# Reading a Nanobody Interface on a DUF4936 Family Protein, One Mutation at a Time

The target is a DUF4936 family protein from Betaproteobacteria, and the sequence used here may be only one domain of it. The family's name marks it as a domain of unknown function.

Target sequence: MHPGRRRLFIYYRVDAARAQDALVEVGRMQAALCAHHAGLLAELLRRPGSTDSEVTVMETYMLDAPYGIDERLQAEIEDAAAQALAGWLCGARHVEVFEPCA

The binder is a nanobody, a single antibody domain that usually grips its target with three loops, CDR1, CDR2 and CDR3. Residues in both chains are numbered sequentially along the sequences shown.

Starting nanobody: QVQLVESGGGLVQAGGSLRLSCVVSGSISSIHLMGWYRQAPGKQRELVAAIMSQGFEVYVDSVKGRFTISKDNAKKTVYLQMNSLKPEDTADYFCNLKALGDTILNVWGQGTQVTVSS

Predicted structure:
């Protein structure tokens, strides 16, 4: 059985000086989401090598369900993110949907 | 086959401590999340604590500051250190493992009983 098709790739920037604190909050958010949703997997990534004033962060999500992450779960993720990231973002949070090629 | 074996439960007086262990047996290439859940009589199973492969931890509010989840990757074991135990912590405690591979694995242990006397 494979992960479902709709996967979320979500990226944004945070102030480099405070990035570690932001990543802790997002990581806790992801742990909570995964613990409460059977079949939900998440990962937290950052763009390597950056030395500027901002760190680019990426959250990934996939779900073991026929269509992957549906709009209801996506909304729940975004609601949790609004709480976890209040005051941390530099600019917009970009939400993109992808699916496996094979 | 992947199996989870819990141990460390038992009877303890309020204020006491227990340490639960969950050993992963079998071949598994990537563990994503391990956690402890509990189910008290007449209640639904609830999350207690979980730890992601990246190290992020989550706890239910009622156990924050009293319980600590940890892992030992070499022993393929996750632990729940339970301090300052209360009668309301009485439940069956279940280990859960989620892993990503060719398929998503979601494995449960058989449970270990924790009874906290007043």
């Amino acid at each position: 059985m494979h992960p479902g098709r709709r996967r979320l790739f979500i990226y944004y920037r945070v102030d480099a000086a405070r990035a570690q604190d932001a990543l802790v909050e997002v990581g806790r958010m992801q742990a909570a989401l995964c613990a409460h949703h059977a079949g939900l997997l998440a990962e937290l990534l950052r763009r390597p090598g950056s030395t500027d004033s901002e760190v680019t962060v990426m959250e990934t999500y996939m779900l073991d369900a026929p269509y992957g992450i549906d709009e209801r779960l996506q909304a729940e993720i975004e609601d949790a993110a609004a709480q976890a990231l209040a005051g941390w973002l530099c600019g917009a949070r970009h939400v993109e949907v992808f699916e496996p090629c094979a | 086959q992947v199996q989870l074996v819990e141990s460390g439960g038992g009877l303890v007086q309020a204020g006491g401590s227990l340490r639960l262990s969950c050993v992963v047996s079998g071949s598994i290439s990537s563990i994503h999340l391990m956690g402890w859940y509990r189910q008290a009589p007449g209640k639904q199973r609830e999350l207690v604590a979980a730890i992601m492969s990246q190290g992020f931890e989550v706890y239910v509010d009622s156990v924050k500051g009293r319980f600590t989840i940890s892992k030992d990757n070499a022993k393929k074991t996750v632990y729940l250190q339970m301090n300052s135990l209360k009668p309301e912590d009485t439940a069956d405690y279940f280990c859960n493992l989620k892993a990503l591979g060719d398929t998503i694995l979601n494995v449960w242990g058989q449970g270990t009983q924790v009874t906290v006397s007043s």

The site is built from a target helix running from about Leu23 to His36, a short loop through Gly39, and a neighboring strand from Leu40 to Leu44, with Asp64 at one edge. Much of the helix surface is alanine, so it is shallow and greasy, while the strand and loop expose backbone that can hydrogen bond.

In the starting model, the binder's CDR1 places His32 on the strand and Leu33 on the helix. CDR2 lies along the helix and reaches the strand's far end through Gln54 and Phe56. CDR3 covers the loop and Leu41 with Lys98, Leu100 and Ile104. The structures and the outcomes below are all computed; they describe predicted changes in binding, and nothing was measured.

Each design was made from the parent sequence, meaning the best one so far.

## V58A and T103R

Against the target, the V58A, T103R form was predicted to perform better than the parent sequence, so both mutations were carried forward.

Residue 58 is in CDR2, over the target's Ala31 and Ala32. Valine packed on both alanines, and the smaller alanine still did. Residue 103, in CDR3, had no steady target contact as threonine or as arginine. Perhaps a smaller side chain suits this tight, alanine-lined patch, but the contacts don't settle which mutation helped.

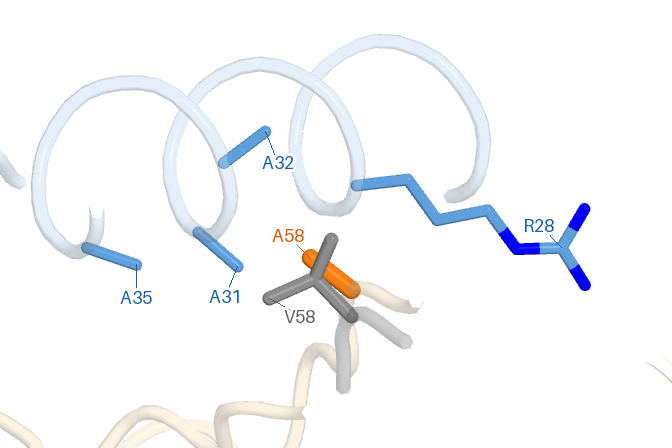
Close-up of V58A, with the old side chain in gray, the new one in orange and the target's Arg28, Ala31, Ala32 and Ala35 in blue. Dashes in these pictures mark polar contacts in a single prediction; the text goes by what most predictions agree on, which may be fewer bonds.

## Q54Y

What Q54Y did, basically, was reduce predicted binding by a large margin. The parent sequence kept its glutamine.

Gln54 sits in CDR2, where its side chain hydrogen bonded to the backbone of the target's Leu44, at the end of the strand. With tyrosine there, the model gave no pose that could be trusted, so there are no new contacts to read. A likely reason for the loss is size: tyrosine is much bulkier than glutamine and may not fit where glutamine made its bond.

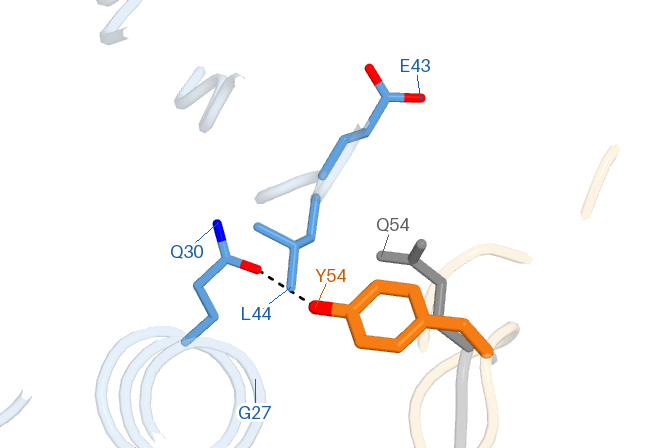
Close-up of Q54Y beside the target's Gly27, Gln30, Glu43 and Leu44.

## F56Y

The modeled complex suggested that F56Y, versus the parent sequence, loosens binding to the target. Phenylalanine stayed.

Phe56 is the CDR2 residue that bridges helix and strand, packing on the target's Gly27 and Leu44. Tyrosine kept both contacts and added Val24, yet the prediction was still worse. Elsewhere, the binder's Leu100 lost its packing on Leu41. Tyrosine is phenylalanine plus a polar hydroxyl, and that group may be poorly placed among greasy neighbors.

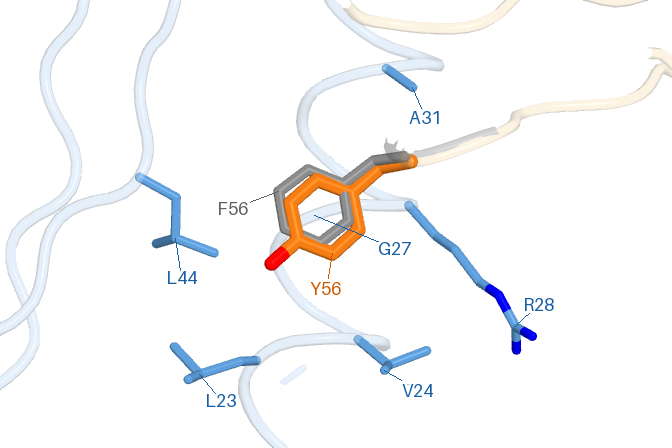
Close-up of F56Y near the target's Leu23, Val24, Gly27, Arg28, Ala31 and Leu44.

## H32I and I104F

H32I with I104F vs. the parent sequence: far weaker, by prediction. Neither mutation was kept.

His32, in CDR1, packed on the target's Cys34 and Leu41 and hydrogen bonded to the backbone of Ala42. Isoleucine kept only the packing on Leu41. In CDR3, Ile104 packed on Leu41 and Asp64; phenylalanine held both and added Gly39. Leu100 and Asp102 of the binder also picked up contacts with the target's Met1. The likeliest cost is the hydrogen bond, which isoleucine's hydrocarbon side chain cannot make, though the larger residue at 104 may have contributed.

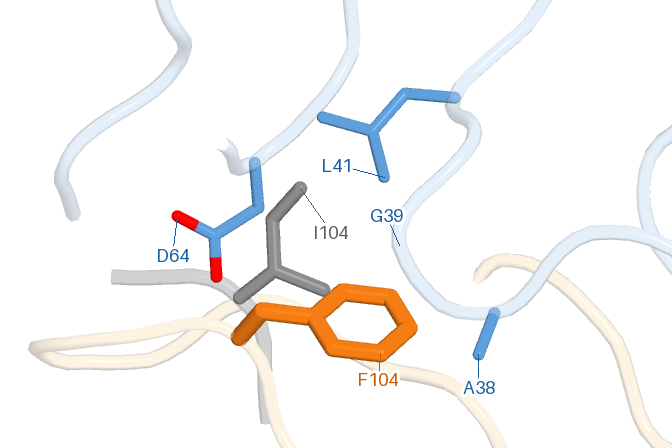
Close-up of I104F against the target's Ala38, Gly39, Leu41 and Asp64.

## F56L

As a result of F56L, predicted affinity dropped sharply, and the parent sequence was unchanged.

This is the same CDR2 position, where phenylalanine packed on the target's Gly27 and Leu44. Leucine is also greasy, but the model could not place the complex with confidence, so its contacts can't be compared. Leucine lacks the flat aromatic ring, which may be what this junction of helix and strand needs.

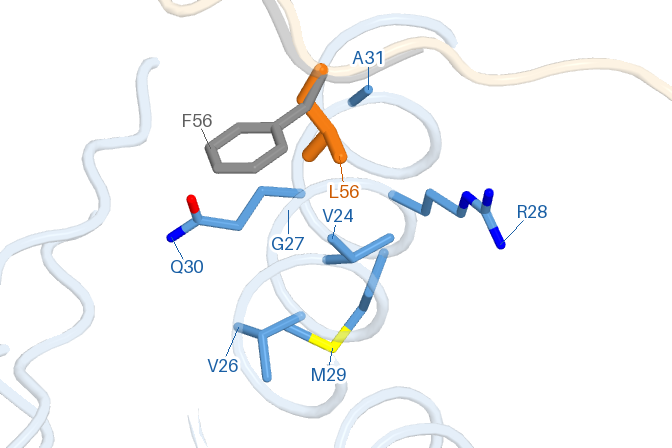
Close-up of F56L, laid onto the earlier design's pose, with the target's Val24, Val26, Gly27, Arg28, Met29, Gln30 and Ala31.

## L100K

Basically, L100K pushed predicted binding upward. Lysine became part of the parent sequence.

Residue 100 is in CDR3, beside the target's Leu41. Leucine packed there, and so did lysine, presumably through the long hydrocarbon part of its side chain. The model also showed the backbone of the binder's Ile104 hydrogen bonding to the target's Asp64. Since this mutation was made alone, the gain belongs to it, but the direct contact hardly changed and doesn't fully explain the result.

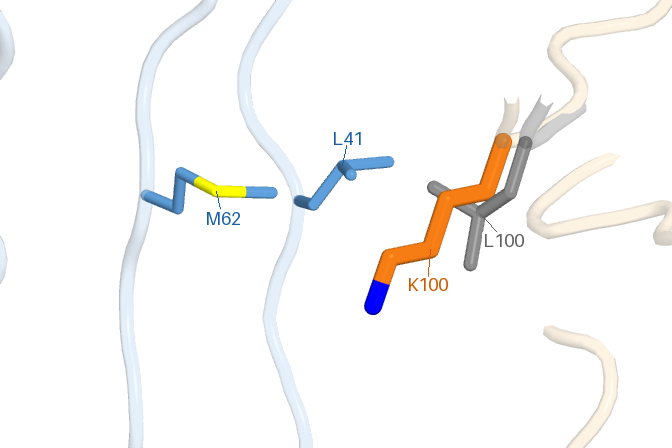
Close-up of L100K with the target's Leu41 and Met62.

## H32Y and R103T

Against the target, the H32Y, R103T form was predicted to perform far worse than the parent sequence, which kept both histidine and arginine.

His32 packed on the target's Leu41 and hydrogen bonded to the backbone of Ala42. Tyrosine still covered Leu41 but lost the hydrogen bond, and Met52 in CDR2 no longer packed on Ala42. Residue 103 made only slight contact with Asp64 before and after. The missing bond to Ala42 is the plainest explanation, although losing arginine's positive charge near an acidic residue could also have hurt.

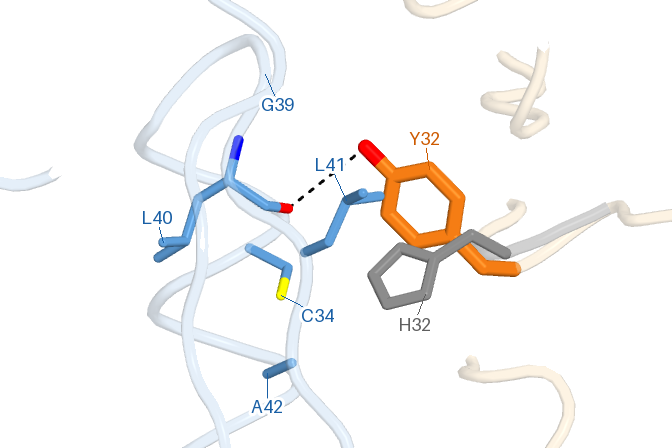
Close-up of H32Y and the target's Cys34, Gly39, Leu40, Leu41 and Ala42.

## H32W and F56H

What H32W and F56H did together, basically, was cut predicted binding heavily. The parent sequence stood.

Tryptophan spread over more of the target than histidine had, packing on Cys34, Leu40 and Leu41, but it gave up the hydrogen bond to the backbone of Ala42. At the other end of the site, histidine in place of Phe56 kept Gly27 and lost Leu44. Extra greasy surface at 32 apparently did not make up for the lost polar contact, and the more polar ring at 56 may have added to the damage. The pair can't be separated.

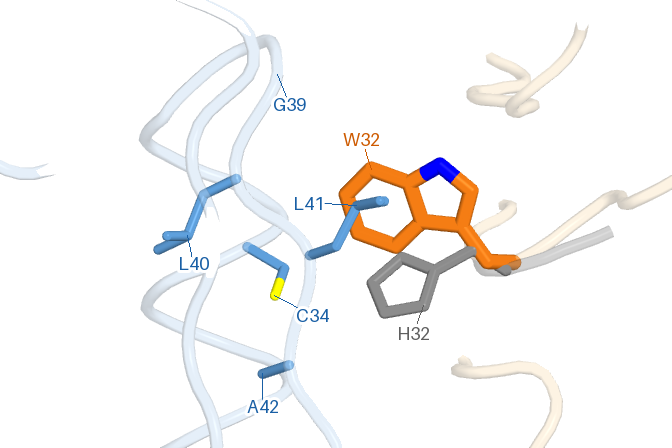
Close-up of H32W over the target's Cys34, Gly39, Leu40, Leu41 and Ala42.

## E57V and N106V

The modeled complex suggested that E57V with N106V, versus the parent sequence, does not meaningfully change binding to the target. Neither was carried forward.

Glu57, in CDR2, only grazed the target's Arg28 and Ala31, and valine did the same. Asn106, in CDR3, lightly touched Ala38, again with no difference once it was valine. The binder's Lys98 did gain hydrogen bonds to the backbone of Cys34, His37 and Ala38, yet the prediction stayed level. Side chains at the rim with so little contact may simply have little to lose, though two opposing effects could also cancel.

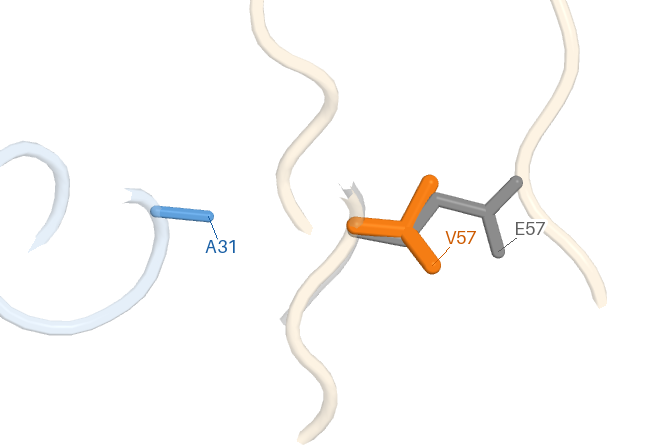
Close-up of E57V next to the target's Ala31.

## H32L and A58W

H32L with A58W vs. the parent sequence: far weaker, by prediction. Histidine and alanine remained.

Leucine at 32 packed on the target's Leu41 and Glu43 but lost the hydrogen bond to the backbone of Ala42. Tryptophan at 58 packed on Ala31, Ala32 and Ala35, where alanine had touched only the first two. The whole binder shifted: Tyr37 lost its hydrogen bond to the backbone of Ala35 and Leu47 its packing on His36, while Lys100 gained a salt bridge with Glu43. A residue as large as tryptophan may have forced the binder off the shallow helix, and the lost histidine bond probably compounded the problem.

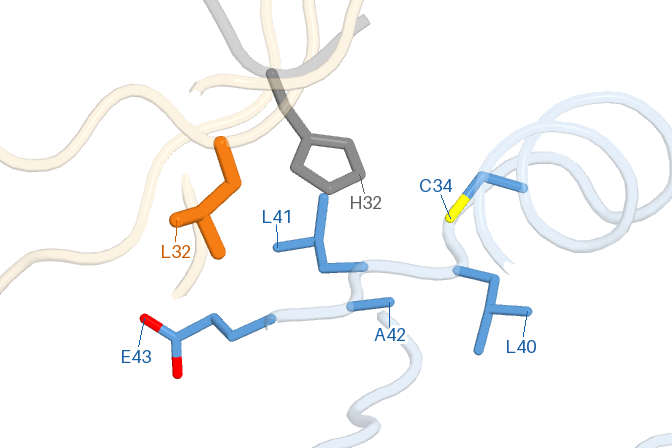
Close-up of H32L with the target's Cys34, Leu40, Leu41, Ala42 and Glu43.

## Q54M and R103N

As a result of Q54M and R103N, predicted affinity fell steeply. The parent sequence carried on as before.

Methionine is similar in length to glutamine but can't replace its hydrogen bond to the backbone of the target's Leu44, and it made only glancing contact there. Asparagine at 103 lost even arginine's slight touch on Asp64, and Ile104's backbone bond to that same aspartate disappeared. Loss of the polar side chain at 54 is a reasonable suspect, but the loss of charge at 103 could share the blame.

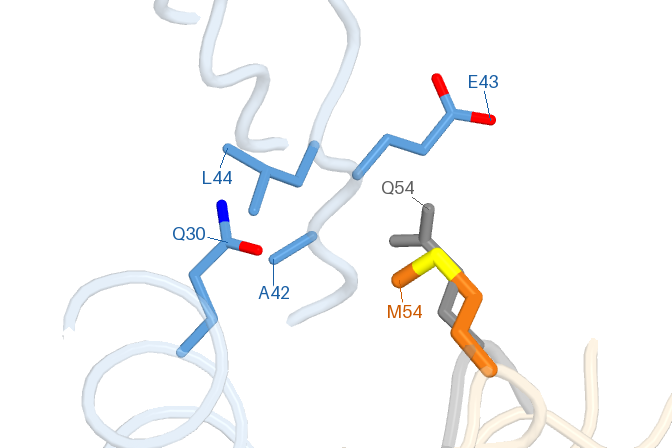
Close-up of Q54M near the target's Gln30, Ala42, Glu43 and Leu44.

## A99L and L105I

Basically, A99L with L105I pushed predicted binding upward, and both entered the parent sequence.

Both residues are in CDR3, and neither had a steady target contact before or after. What changed was their neighbor Lys98, which now hydrogen bonded to the backbone of the target's Cys34, His37 and Ala38. The larger leucine and the reshaped isoleucine may help the loop hold a useful form, but that is a guess; the direct contacts don't explain the gain.

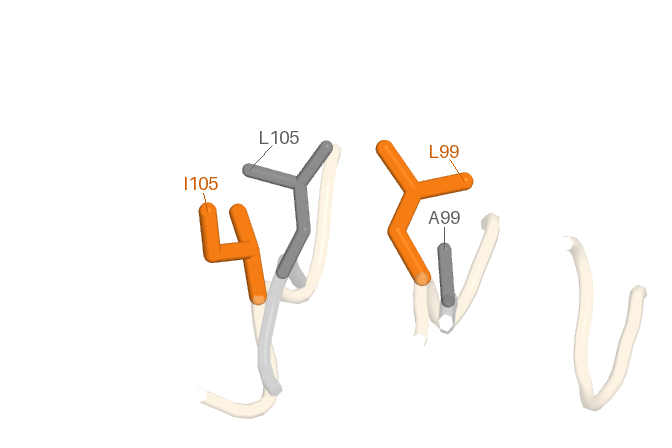
Close-up of A99L and L105I in the binder's CDR3, with no target residue close enough to be drawn.

## A58P and I104L

Against the target, the A58P, I104L form was predicted to perform far worse than the parent sequence. Both mutations were dropped.

Ala58 packed on the target's Ala31 and Ala32. Ile104 packed on Gly39, Leu41 and Asp64, with its backbone hydrogen bonded to Asp64. The model offered no dependable pose for the new pair, so neither residue's contacts can be followed. Proline stiffens the backbone, which may not suit CDR2 here, but the effect of leucine can't be told apart from it.

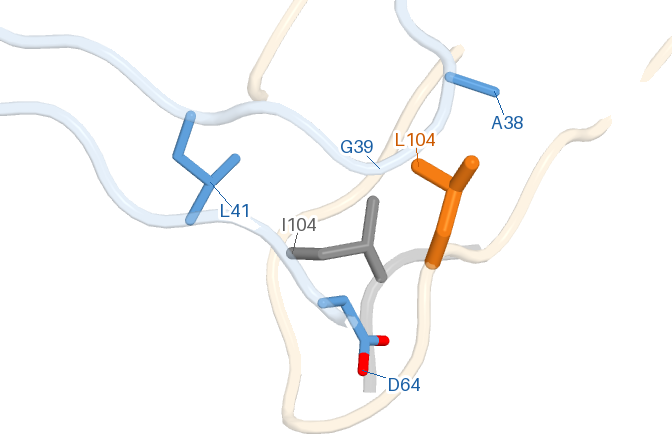
Close-up of I104L, laid onto the earlier design's pose, with the target's Ala38, Gly39, Leu41 and Asp64.

## R103K and I104A

What R103K and I104A did, basically, was reduce predicted binding by a wide margin. Arginine and isoleucine stayed.

By now Arg103 formed a salt bridge with the target's Asp64. Lysine, though also positive, only packed against it. Alanine at 104 kept Gly39 and the backbone bond to Asp64 but no longer reached Leu41. Around them, Leu47 lost His36, Lys98 lost its bond to Cys34, and Lys100 lost Leu41. Alanine's small size probably left a gap over Leu41, with the broken salt bridge as a second likely cost.

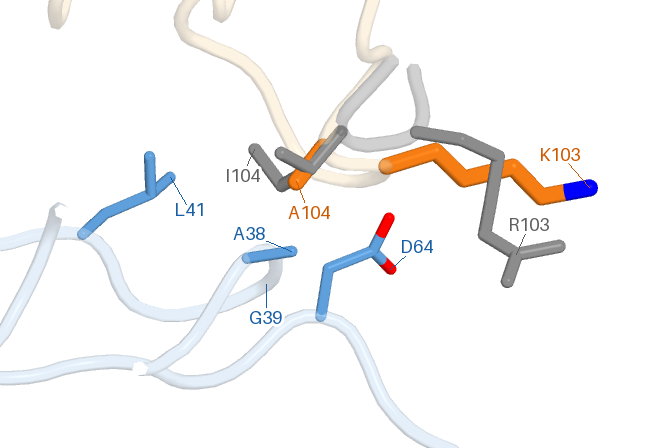
Close-up of I104A and R103K at the target's Ala38, Gly39, Leu41 and Asp64.

## L33I and A58Y

The modeled complex suggested that L33I with A58Y, versus the parent sequence, loosens binding to the target. Neither was adopted.

Leu33, in CDR1, packed on the target's Cys34 and Ala35; isoleucine kept both and added Ala31. Tyrosine at 58 kept Ala31 and Ala32 and added His36. Despite this wider coverage, Lys98 lost its hydrogen bonds to the backbone of Cys34, His37 and Ala38. The bulk of tyrosine may have disturbed the fit, though isoleucine's part is unknown.

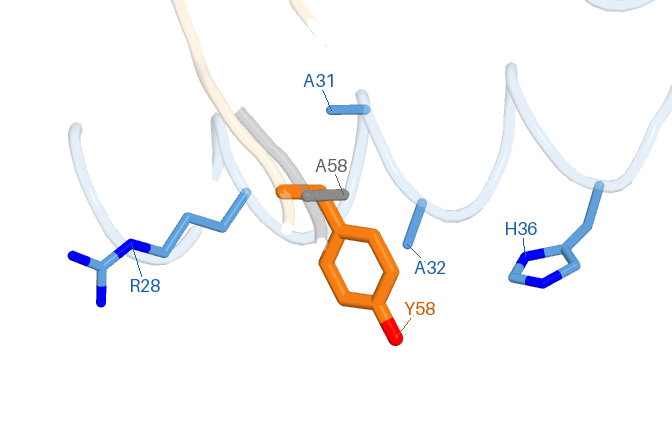
Close-up of A58Y on the target's Arg28, Ala31, Ala32 and His36.

## F56G

F56G vs. the parent sequence: weaker, by prediction. Phenylalanine held its place.

Glycine has no side chain to pack, so the contacts with the target's Gly27 and Leu44 shrank to a light touch on Gly27 and Ala31. Gln54 gained a hydrogen bond to the target's Gln30, which evidently did not compensate. The lost aromatic surface is the simplest explanation.

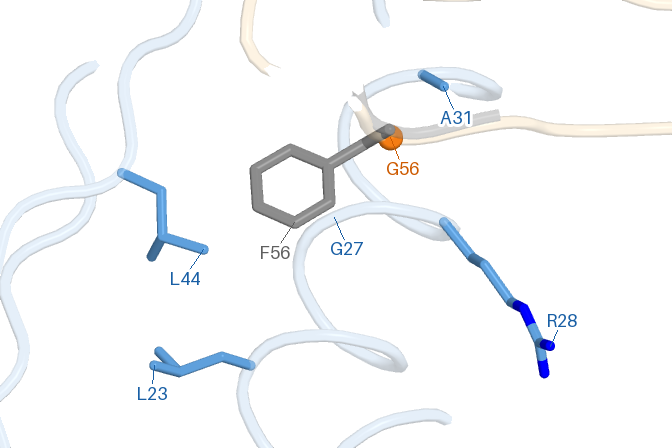
Close-up of F56G by the target's Leu23, Gly27, Arg28, Ala31 and Leu44.

## K98D and N106W

As a result of K98D and N106W, predicted affinity dropped severely, and the parent sequence kept its lysine and asparagine.

Lys98 hydrogen bonded to the backbone of the target's Cys34, His37, Ala38 and Leu40, and packed on Ala38. Aspartate, shorter and oppositely charged, only brushed Gly39 and Leu40. Asn106 had hydrogen bonded to the backbone of Ala38; tryptophan packed on Ala35 and Ala38 instead. Ile104's backbone bond to Asp64 was lost too. Removing lysine's reach and charge probably cost most, but the bulky tryptophan was never tested apart from it.

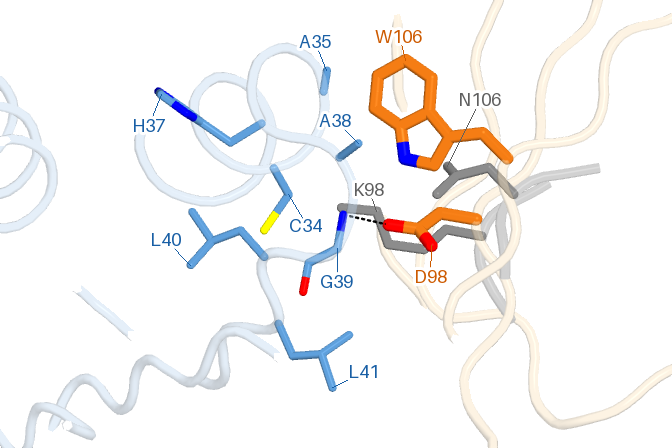
Close-up of K98D and N106W around the target's Cys34, Ala35, His37, Ala38, Gly39, Leu40 and Leu41.

## The best design

The best design carries V58A, A99L, L100K, T103R and L105I, and is predicted to bind far better than the starting nanobody.

Best nanobody: QVQLVESGGGLVQAGGSLRLSCVVSGSISSIHLMGWYRQAPGKQRELVAAIMSQGFEAYVDSVKGRFTISKDNAKKTVYLQMNSLKPEDTADYFCNLKLKGDRIINVWGQGTQVTVSS

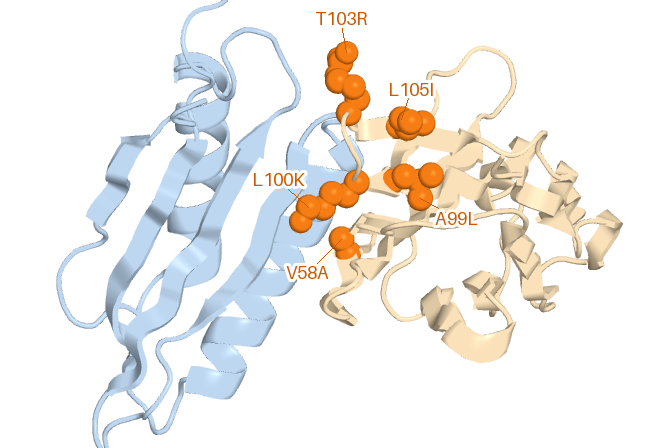
The whole complex, with the target in pale blue, the binder in pale orange and the side chains that differ from the start as orange spheres.

## What this target wants from a binder

The predictions favor a binder that covers the alanine-rich helix closely while hydrogen bonding to the exposed backbone of the strand and loop.

At 32, they favor histidine, which packs on Leu41 and bonds to Ala42's backbone. Every replacement lost that bond and fared far worse, though always alongside another mutation. At 54, glutamine's bond to Leu44 looks similarly valuable: tyrosine failed alone, methionine in a pair. Position 56 wants phenylalanine's greasy aromatic ring. Tyrosine, leucine and glycine each weakened predicted binding on their own, and histidine did so in a pair.

Position 58 seems to want something small. Alanine arrived in a favorable pair, while tryptophan, tyrosine and proline all appeared in unfavorable ones. In CDR3, a long, positive lysine at 98 suits the loop's backbone, and isoleucine at 104 seems well sized for Leu41, since phenylalanine, leucine and alanine all came with large losses. Arginine at 103 can pair with Asp64, and its replacements fared badly, but never alone. Lysine at 100 is the clearest single gain, even if its contacts don't show why.

What to avoid, then, is bulk over the helix's alanines, greasy side chains where a backbone bond is needed, and the assumption that more contact means better binding. Several designs here touched more of the target and were still predicted to bind it less well.